# Antibody Fv edits against a Methanoregula response regulator

Target, a response regulator from Methanoregula: MEDSMISALVVDPDPAMGSYISDICEKTGSFKVHTAESGEAALVWLFTNDVDVIVSGSRMPEMTGVELLRSLREQNLQIPFIFFTEEDSSALKNEAYINDAYGFITRRGTEKKPFLDLMRLMYWAAGYNDRMD

Starting Fv, with heavy (HC) and light (LC) chains each numbered sequentially: VH: EVQLQESGPSLVKPSQTLSLTCSVTGDSIFPPAWSWIRKFPGNKLEYMGYIAFDGTTDYHPSLKSRISITRDTSKNQHYLQLSSVTTEDTATYYCANANGYYWGEGTLVTVSA VL: DIVLTQSPATLSVTPGDSVSLSCRASQSVDSSLHWYQQKSHESPRLLIKYASTRLSGIPSRFSGSGSGTDFTLSINSVETEDFGMYFCQQSSSDTFTFGGGTKLEIK

Backbone model:
């Protein structure tokens, strides 16, 4: 079966943001998106489902985005993991990258460029490489 | 699986720029962040900085005015440039991925007149 | 910068002994403290991340403990391949730093 659709899991505690990211991505015709409202819900869903890429907020109740990432890597799940967050700190970025985050994108409200950068990075992470430079 | 190898000159004169290449073989450049670490005589290790897949860099503040880390993803290579070197930059230089799992063999660079 | 102080600087032991290596941070690093081994003429090798999580392939005789400012790497029944340098490294701050190392050597 040949399928060019990229499967993504979007984790954000704000369901409106999760839906917004999902809608923008799916409008391209290239992505199929599942949303989760917490790190724990994401882990439960990933127990029986595969995705090509994970997009996560950093600040979430109970389990932060970094804690979610660390949990996945401790289980040897090397799914590309991209932070998409309003939080912008060197310490957070450093911690993301030492845990094999694929990327870290800071968004500011509804500015368009971060969402375009996100989709480009998701596309790249799913194996459509060689054009990232 | 992933192998890293440092290359470049082993002897550099004071005031010159030290230039090293890290070549990555095995898989593609994933995980996306690659770092440089050096070990001084006397077993002191110093983290120098990294470059992420998206080109983001972060450098140790003491080196920030003299260091540049760049990459060429088509060649699976990362580069270190350290300008205005002195004898105090004599060290074994390692490239590694940022998670610390894969290290190069290290290359000794001596800075001497 | 966060200073990591390792003690002792040198630890001389006989294979079969159990040992503990100390790393003390100048300020809290929570659990963001990692341990590396470096044998003579080899590259560093990550053993323990986040104070206590042993990496795959690392023998179970290695264990880590601690949080905040005081950390310990324990080796239960030292084997001949364990001799070398041990470094702690923190990732809590904007600037990663290493400890000065402990040399584990044969008595």
């Amino acid at each position: 079966m040949e399928d060019s659709m990229i499967s993504a899991l979007v984790v954000d505690p704000d369901p409106a943001m999760g839906s917004y990211i999902s809608d923008i991505c799916e409008k391209t015709g290239s992505f199929k998106v599942h949303t989760a409202e917490s790190g724990e819900a994401a882990l439960v869903w990933l127990f029986t489902n595969d995705v090509d890429v994970i997009v996560s907020g950093s600040r979430m109740p109970e389990m932060t985005g970094v804690e979610l990432l660390r949990s996945l890597r401790e289980q040897n799940l090397q799914i590309p993991f991209i932070f998409f967050t309003e939080e912008d700190s060197s310490a957070l970025k450093n911690e993301a990258y030492i845990n094999d985050a694929y990327g870290f994108i800071t968004r500011r409200g509804t500015e368009k460029k971060p969402f375009l950068d996100l989709m480009r990075l998701m596309y790249w992470a799913a194996g459509y490489n060689d054009r990232m430079d | 699986e992933v192998q890293l190898q440092e290359s470049g000159p082993s002897l550099v004169k004071p005031s010159q720029t030290l230039s090293l290449t890290c070549s990555v073989t095995g898989d593609s450049i994933f995980p996306p962040a690659w770092s440089w670490i050096r070990k001084f005589p006397g077993n002191k290790l110093e983290y120098m900085g990294y470059i992420a897949f998206d080109g983001t860099t972060d450098y140790h503040p003491s080196l920030k005015s003299r260091i540049s880390i760049t990459r060429d993803t088509s060649k699976n290579q990362h580069y270190l440039q350290l300008s205005s070197v002195t004898t105090e930059d004599t060290a074994t230089y390692y490239c590694a991925n940022a998670n610390g799992y894969y290290w190069g063999e290290g290359t000794l660079v001596t800075v001497s007149a | 910068d966060i200073v990591l102080t390792q003690s002792p600087a040198t630890l001389s032991v006989t294979p079969g002994d159990s040992v503990s290596l100390s790393c003390r941070a100048s300020q809290s690093v929570d659990s963001s403290l990692h341990w590396y081994q470096q044998k003579s003429h080899e590259s560093p090798r990550l053993l323990i991340k986040y104070a206590s999580t042993r990496l795959s392939g690392i023998p179970s005789r290695f264990s880590g403990s601690g949080s905040g400012t005081d950390f310990t790497l324990s080796i239960n029944s030292v084997e001949t391949e364990d001799f070398g340098m041990y470094f702690c490294q923190q990732s809590s701050s904007d600037t990663f730093t290493f400890g000065g190392g402990t040399k584990l050597e044969i008595k």

Every structure and binding outcome below was predicted computationally, not measured.

## The loops around target Ile98 and the interface rim

Candidate 1 was LC Ser92Tyr + Ser93Ala, in CDR-L3, where the serines grazed target Ala91 and Asn94, respectively. It was predicted to bind far less strongly than its parent, the starting Fv. No reliable complex emerged. The loop may have lacked room for tyrosine, but neither edit was tested alone.

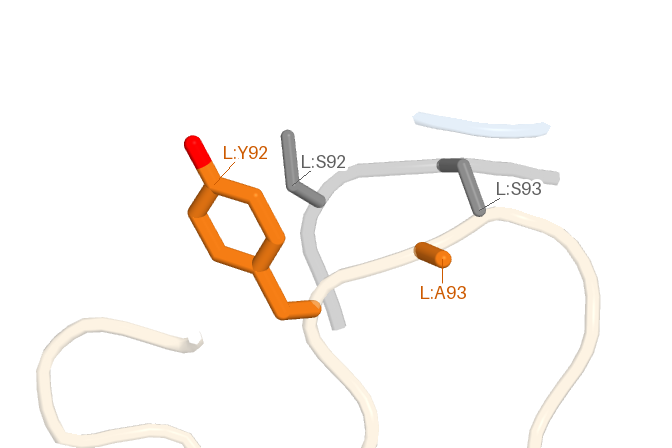
LC Ser92Tyr + Ser93Ala, with old side chains gray and new ones orange; target residues, blue in close-ups, were too distant to draw. Each close-up shows one of several predicted models, with close polar atoms joined by dashes; the text counts only contacts that most of the models share.

Candidate 2, HC Pro31Arg, replaced a CDR-H1 proline with no steady target contact. It roughly matched the parent in predicted binding and was not kept. Arginine only brushed target Gln78, probably too lightly to matter.

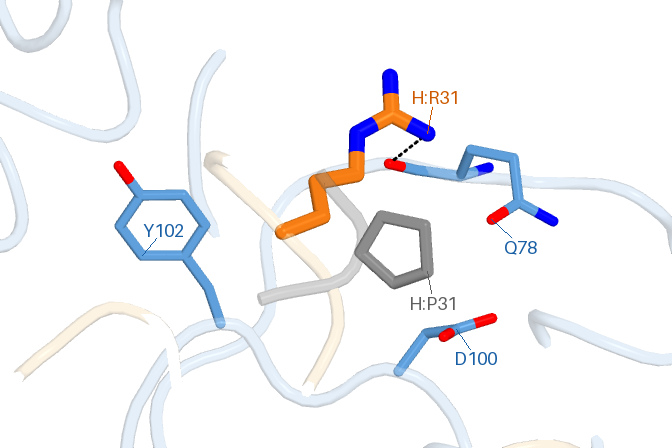
HC Pro31Arg with target Gln78, Asp100 and Tyr102.

Candidate 3 was LC Tyr50Leu + Thr53Asn, in CDR-L2. The tyrosine lay against target Arg70 and Asn99 and hydrogen-bonded to Glu95 and Asn99; the threonine had no consistent partner. Modelled binding was looser, and the parent stayed. Leucine merely skimmed target Arg70, Ile98 and Asn99, asparagine found no partner, and the Fv shifted, rearranging HC contacts. Losing the tyrosine's ring and hydroxyl was a plausible cause.

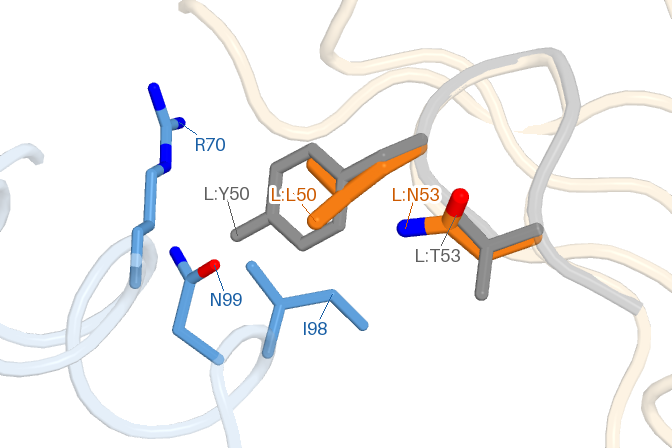
LC Tyr50Leu + Thr53Asn with target Arg70, Ile98 and Asn99, the parent overlaid on the new pose.

Candidate 4, LC Thr53Phe, changed only that unengaged threonine. It was expected to bind far less tightly than the parent and was dropped. The Fv could not be placed with confidence. No lost threonine contact explained this, though a bulky ring may have crowded the interface edge.

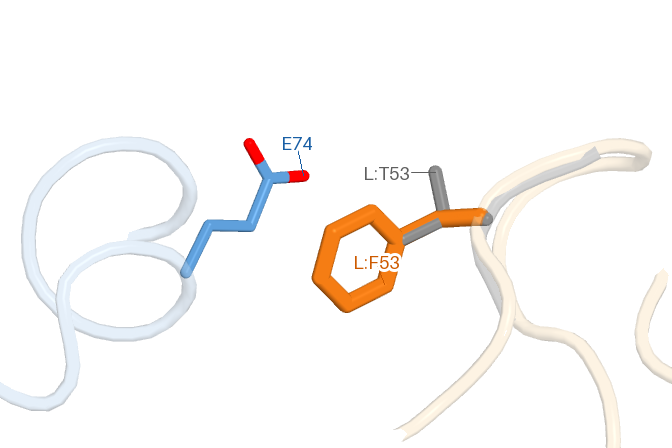
LC Thr53Phe with target Glu74.

Candidate 5 was logged as LC His34Gln, at a CDR-L1 histidine lightly touching target Ile98. Predicted affinity worsened sharply, and the histidine stayed. No dependable binding mode remained, hinting that its ring helped shape the surface around Ile98.

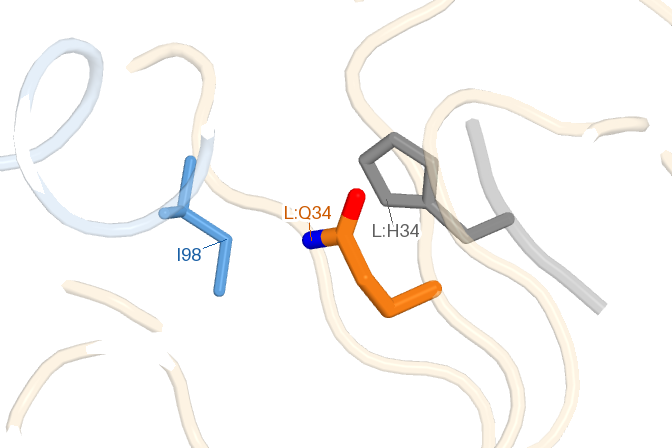
LC His34Gln with target Ile98.

Candidate 6 combined HC Pro32Ile + LC Tyr50Val. The proline had no regular contact, while the tyrosine held target Arg70, Glu95 and Asn99. The variant was computed to bind far less strongly and was discarded. Its placement was uncertain. Valine could supply neither the tyrosine's reach nor its hydrogen bonds, although removing proline may also have loosened CDR-H1.

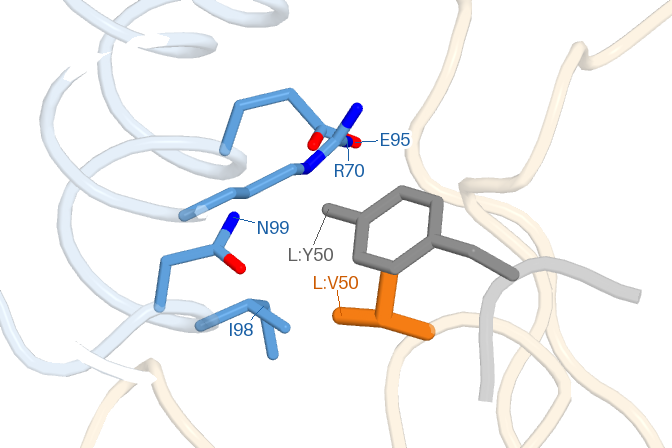
LC Tyr50Val with target Arg70, Glu95, Ile98 and Asn99.

Candidate 7, LC Ser91Thr, altered a CDR-L3 serine that just reached target Ile98. It was predicted to outbind the parent and replaced it. Threonine packed against Ile98, its extra methyl probably covering more of that hydrophobic side chain. Elsewhere, HC Asp58 gained a hydrogen bond to target Asn94, while HC Phe53 and HC Asn99 lost packing on target Leu121 and Ile98, respectively.

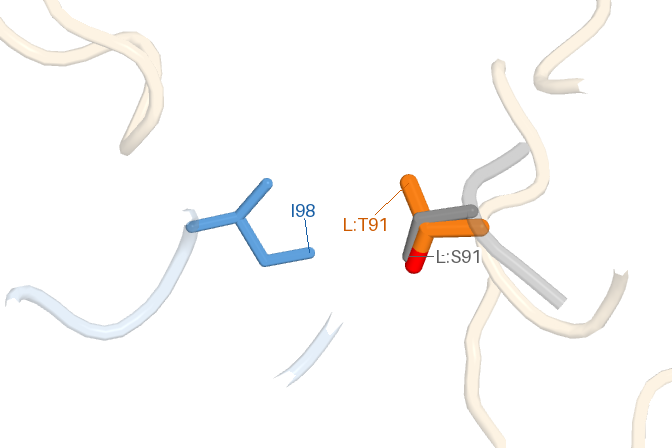
LC Ser91Thr with target Ile98.

## CDR-H1 and target Tyr128

Candidate 8 was HC Pro31Lys + LC Tyr50Leu. In this parent the proline rested on target Tyr128, and the tyrosine still engaged target Arg70, Glu95 and Asn99. Predicted binding was much looser, so neither edit was kept. No convincing complex formed. Suspicion again fell on losing the tyrosine, though the drop exceeded candidate 3's, so the lysine or the changed parent may have contributed.

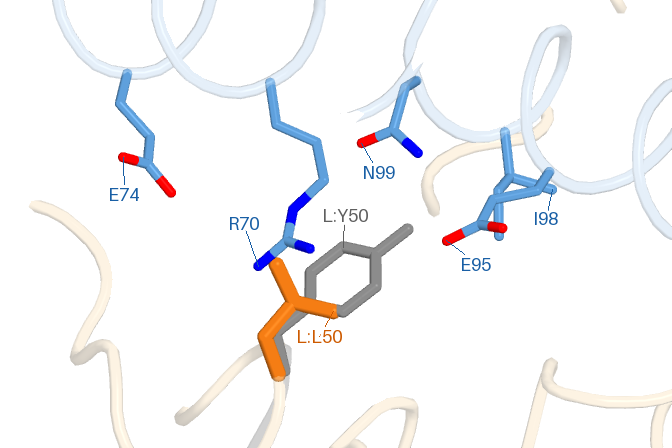
LC Tyr50Leu overlaid on the parent's pose, with target Arg70, Glu74, Glu95, Ile98 and Asn99.

Candidate 9, HC Ile29Trp, changed a residue whose backbone hydrogen-bonded to target Tyr128. It was expected to bind about as well as the parent, which stayed. Tryptophan kept only a glancing contact with Tyr128, suggesting that the bond had mattered little.

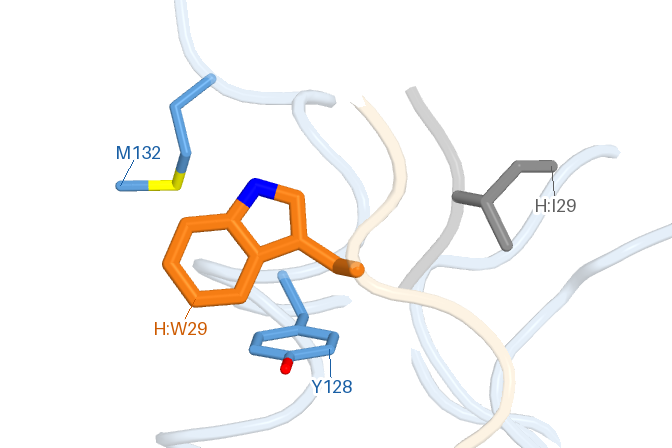
HC Ile29Trp with target Tyr128 and Met132.

Candidate 10 was logged as HC Ile29Trp + Pro31Phe, changing both of those partners of target Tyr128. Computed affinity fell steeply, and the pair was dropped. The model gave no trustworthy contacts. Since tryptophan alone had been tolerated, phenylalanine seemed responsible, either by itself or by crowding the loop with another large ring.

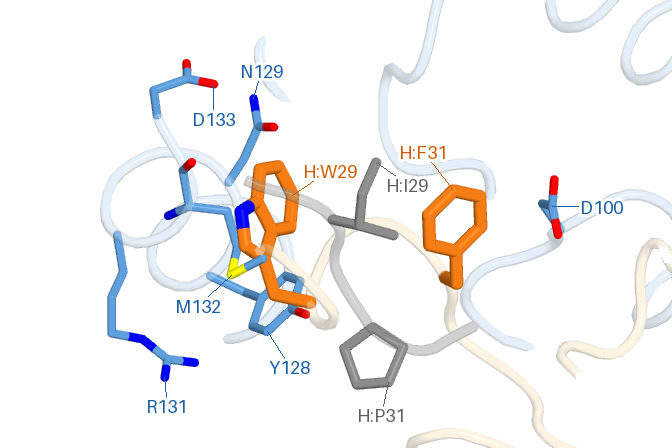
HC Ile29Trp + Pro31Phe overlaid on the parent's pose, with target residues including Asp100, Tyr128 and Met132.

## CDR-H2 and target Tyr97

Candidate 11, HC Phe53Pro, replaced a ring that leaned on target Tyr102. It was predicted to bind more strongly and became the parent. Proline packed against both target Tyr97 and Tyr102. Its compact ring suits aromatic faces, and its rigidity may have steadied the loop.

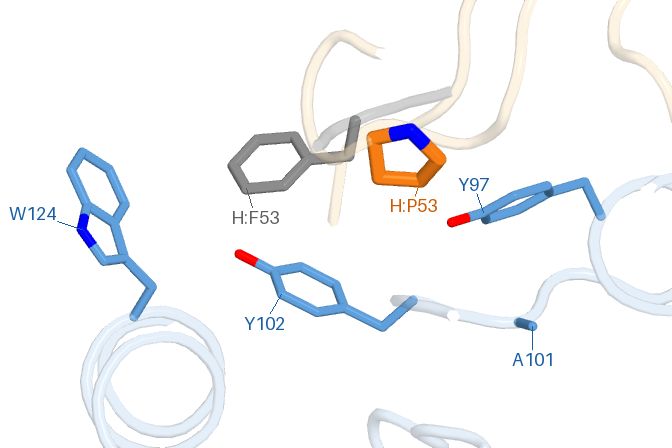
HC Phe53Pro with target Tyr97, Ala101, Tyr102 and Trp124.

Candidate 12, HC Thr56Asn, changed a threonine in faint contact with target Tyr97. It outbound the parent in the prediction and was carried forward. Asparagine packed against Tyr97 and hydrogen-bonded to it and to the target Phe104 backbone. HC Asp54 also gained a bond to that backbone, plus packing on target Tyr97 and Gly103. The amide, both donor and acceptor, probably helped seat the loop against this target strand.

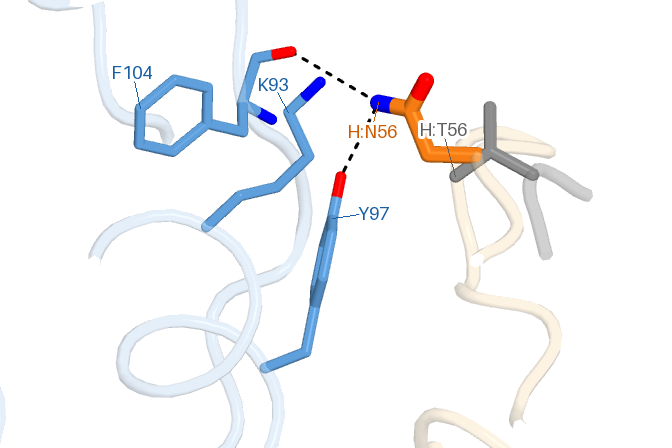
HC Thr56Asn with target Lys93, Tyr97 and Phe104.

## Target Asn94 and the surrounding loops

Candidate 13, HC Asp58Tyr, replaced an aspartate hydrogen-bonded to target Asn94. Modelled binding was much like the parent's, and the edit was not adopted. Tyrosine packed against Asn94, but LC Asp94 lost its packing on target Ser90 and its backbone bond to target Asn94. Gains and losses apparently cancelled.

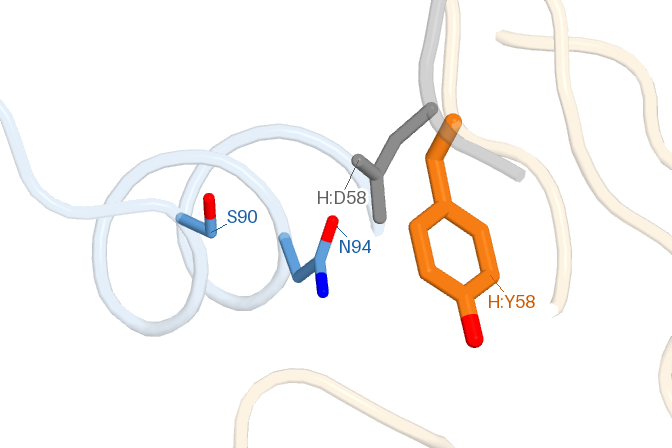
HC Asp58Tyr with target Ser90 and Asn94.

Candidate 14 combined HC Pro31Arg + LC Ser31Asp + LC Ser93Gly + LC Phe96Ile. Neither residue 31 had a steady contact in this parent; LC Ser93 grazed target Ala91, and LC Phe96 sat against target Asn94 and Ile98. The variant was expected to bind more tightly and became the parent.

LC Asp31 formed a salt bridge with target Arg70, while LC Ser32 and LC Thr91 gained hydrogen bonds to target Glu95. HC Arg31 brushed target Tyr102 and Met132, LC Gly93 skimmed target Ala91 and Asn94, and LC Ile96 packed only on Asn94. HC Ala33 gained packing on target Tyr97, but some HC contacts with target Asn94 and Tyr102 disappeared. The charge pairing was a plausible contributor, though no variant isolated it.

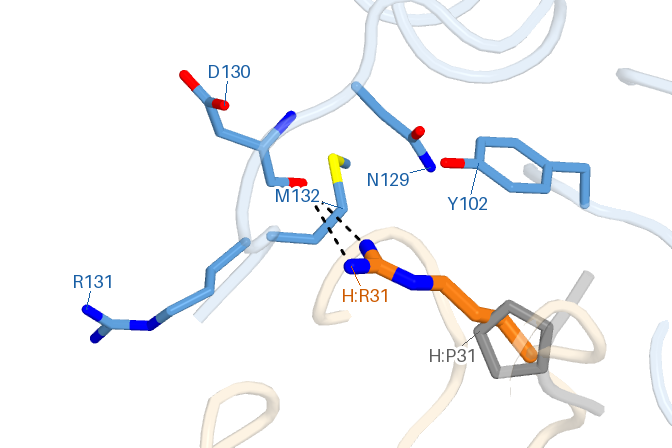
HC Pro31Arg with target Tyr102 and Asn129 through Met132.

Candidate 15 was logged as LC Thr95Ile, at a CDR-L3 residue that scarcely met target Asn94. Predicted affinity was maintained, and the parent stayed. Isoleucine was equally peripheral, which probably explained the tie, despite a new bond from LC Lys49 to the target Ile98 backbone.

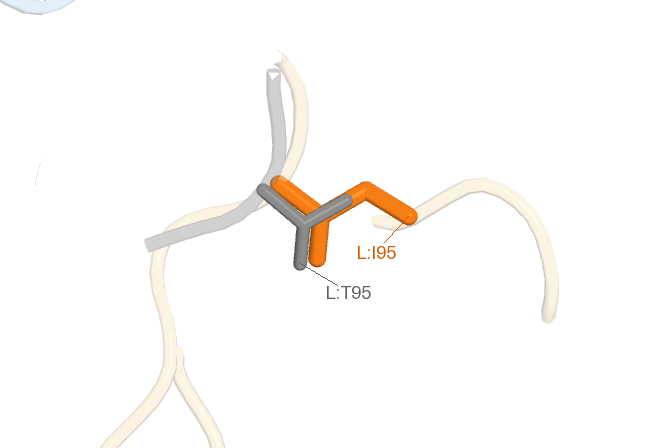
LC Thr95Ile, with no target residue near enough to draw.

Candidate 16 was HC Arg31Val + HC Asn99Tyr + LC Tyr50Asn + LC Asp94Asn. HC Arg31 brushed target Tyr102 and Met132, and HC Asn99, in CDR-H3, packed against and hydrogen-bonded to target Asp100. LC Tyr50 held target Arg70, Glu95 and Asn99, while LC Asp94 engaged target Ser90, Ala91 and Asn94. The variant was predicted to bind far less strongly and was discarded.

HC Val31 still grazed target Tyr102, and LC Asn94 preserved the aspartate's contacts. HC Tyr99 packed against target Asn99 and Asp100 without the hydrogen bond, and LC Asn50 retained only packing on target Arg70. The missing hydrogen bonds offered the likeliest explanation, but the edits could not be judged separately.

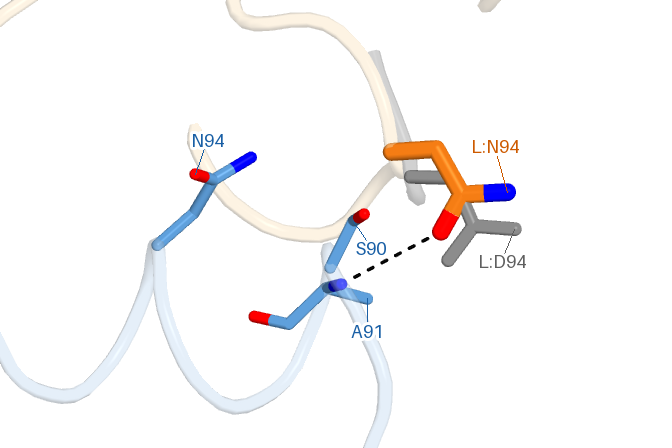
LC Asp94Asn with target Ser90, Ala91 and Asn94.

Candidate 17 was HC Trp34Gln + Asp58Tyr. The CDR-H1 tryptophan had no consistent target partner, and the aspartate now hydrogen-bonded to target Ser90. The variant was predicted to outbind the parent and was kept. Glutamine made no steady contact, and tyrosine only brushed target Asn94. HC Tyr50 regained packing on target Asn94 and HC Asp54 bonded backbone to backbone with target Tyr102, while HC Ala33 lost its packing on target Tyr97. The edited residues' own contacts did not explain the gain, which may have come from the loops resettling.

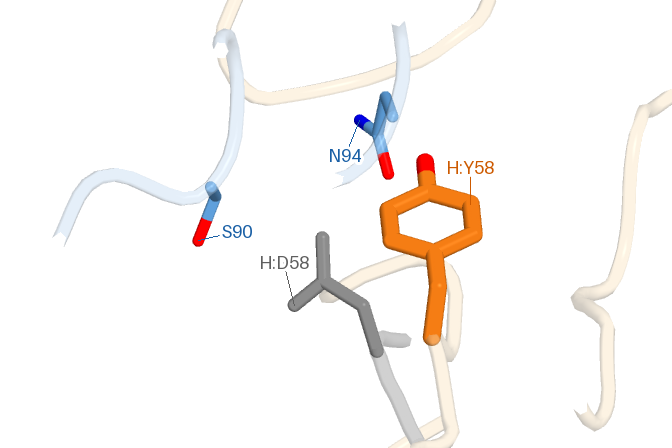
HC Asp58Tyr with target Ser90 and Asn94.

## The whole interface

Candidate 17 was the best design overall, with a confidently modelled interface and far stronger predicted binding than the start. It carried HC Pro31Arg + Trp34Gln + Phe53Pro + Thr56Asn + Asp58Tyr and LC Ser31Asp + Ser91Thr + Ser93Gly + Phe96Ile.

Final Fv: VH: EVQLQESGPSLVKPSQTLSLTCSVTGDSIFRPAQSWIRKFPGNKLEYMGYIAPDGNTYYHPSLKSRISITRDTSKNQHYLQLSSVTTEDTATYYCANANGYYWGEGTLVTVSA VL: DIVLTQSPATLSVTPGDSVSLSCRASQSVDDSLHWYQQKSHESPRLLIKYASTRLSGIPSRFSGSGSGTDFTLSINSVETEDFGMYFCQQTSGDTITFGGGTKLEIK

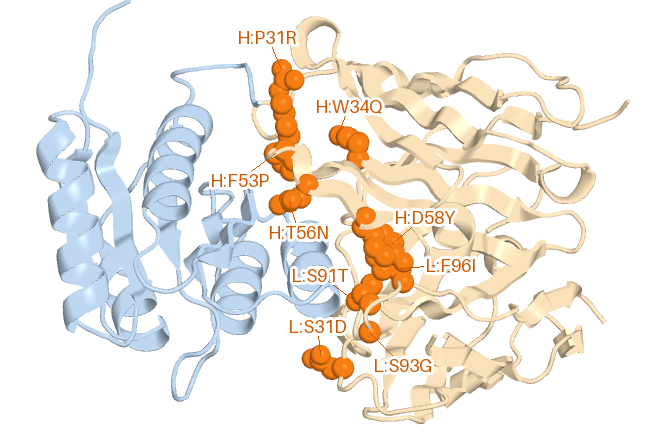
The final complex, with the target pale blue, the binder pale orange and side chains that differ from the start as orange spheres.

The predictions favored gripping the target helix from Ser90 to Asn99, along with the following loop and strand. On the LC, that meant Tyr50 offering a ring and hydroxyl to target Arg70, Glu95 and Asn99, and a small, branched Thr91 against target Ile98. LC Ser32 bonded to target Glu95, and LC Asp94 and Ile96 covered the helix around target Asn94. An acidic LC residue 31 suited target Arg70, though it was tested only alongside other edits.

On the HC, they favored a compact Pro53 against target Tyr102, with short, polar Asp54 and Asn56 bonding to target Tyr97 and the Phe104 backbone. Aromatic HC Tyr50 held target Asn94 and Tyr97, and polar HC Asn99 held target Asp100.

They disfavored every variant lacking LC Tyr50, as well as LC His34Gln and LC Thr53Phe. Large rings at LC 92 and HC 31 also fared badly in the combinations tried. Modest changes that improved packing or hydrogen bonding generally did better than added bulk at the rim.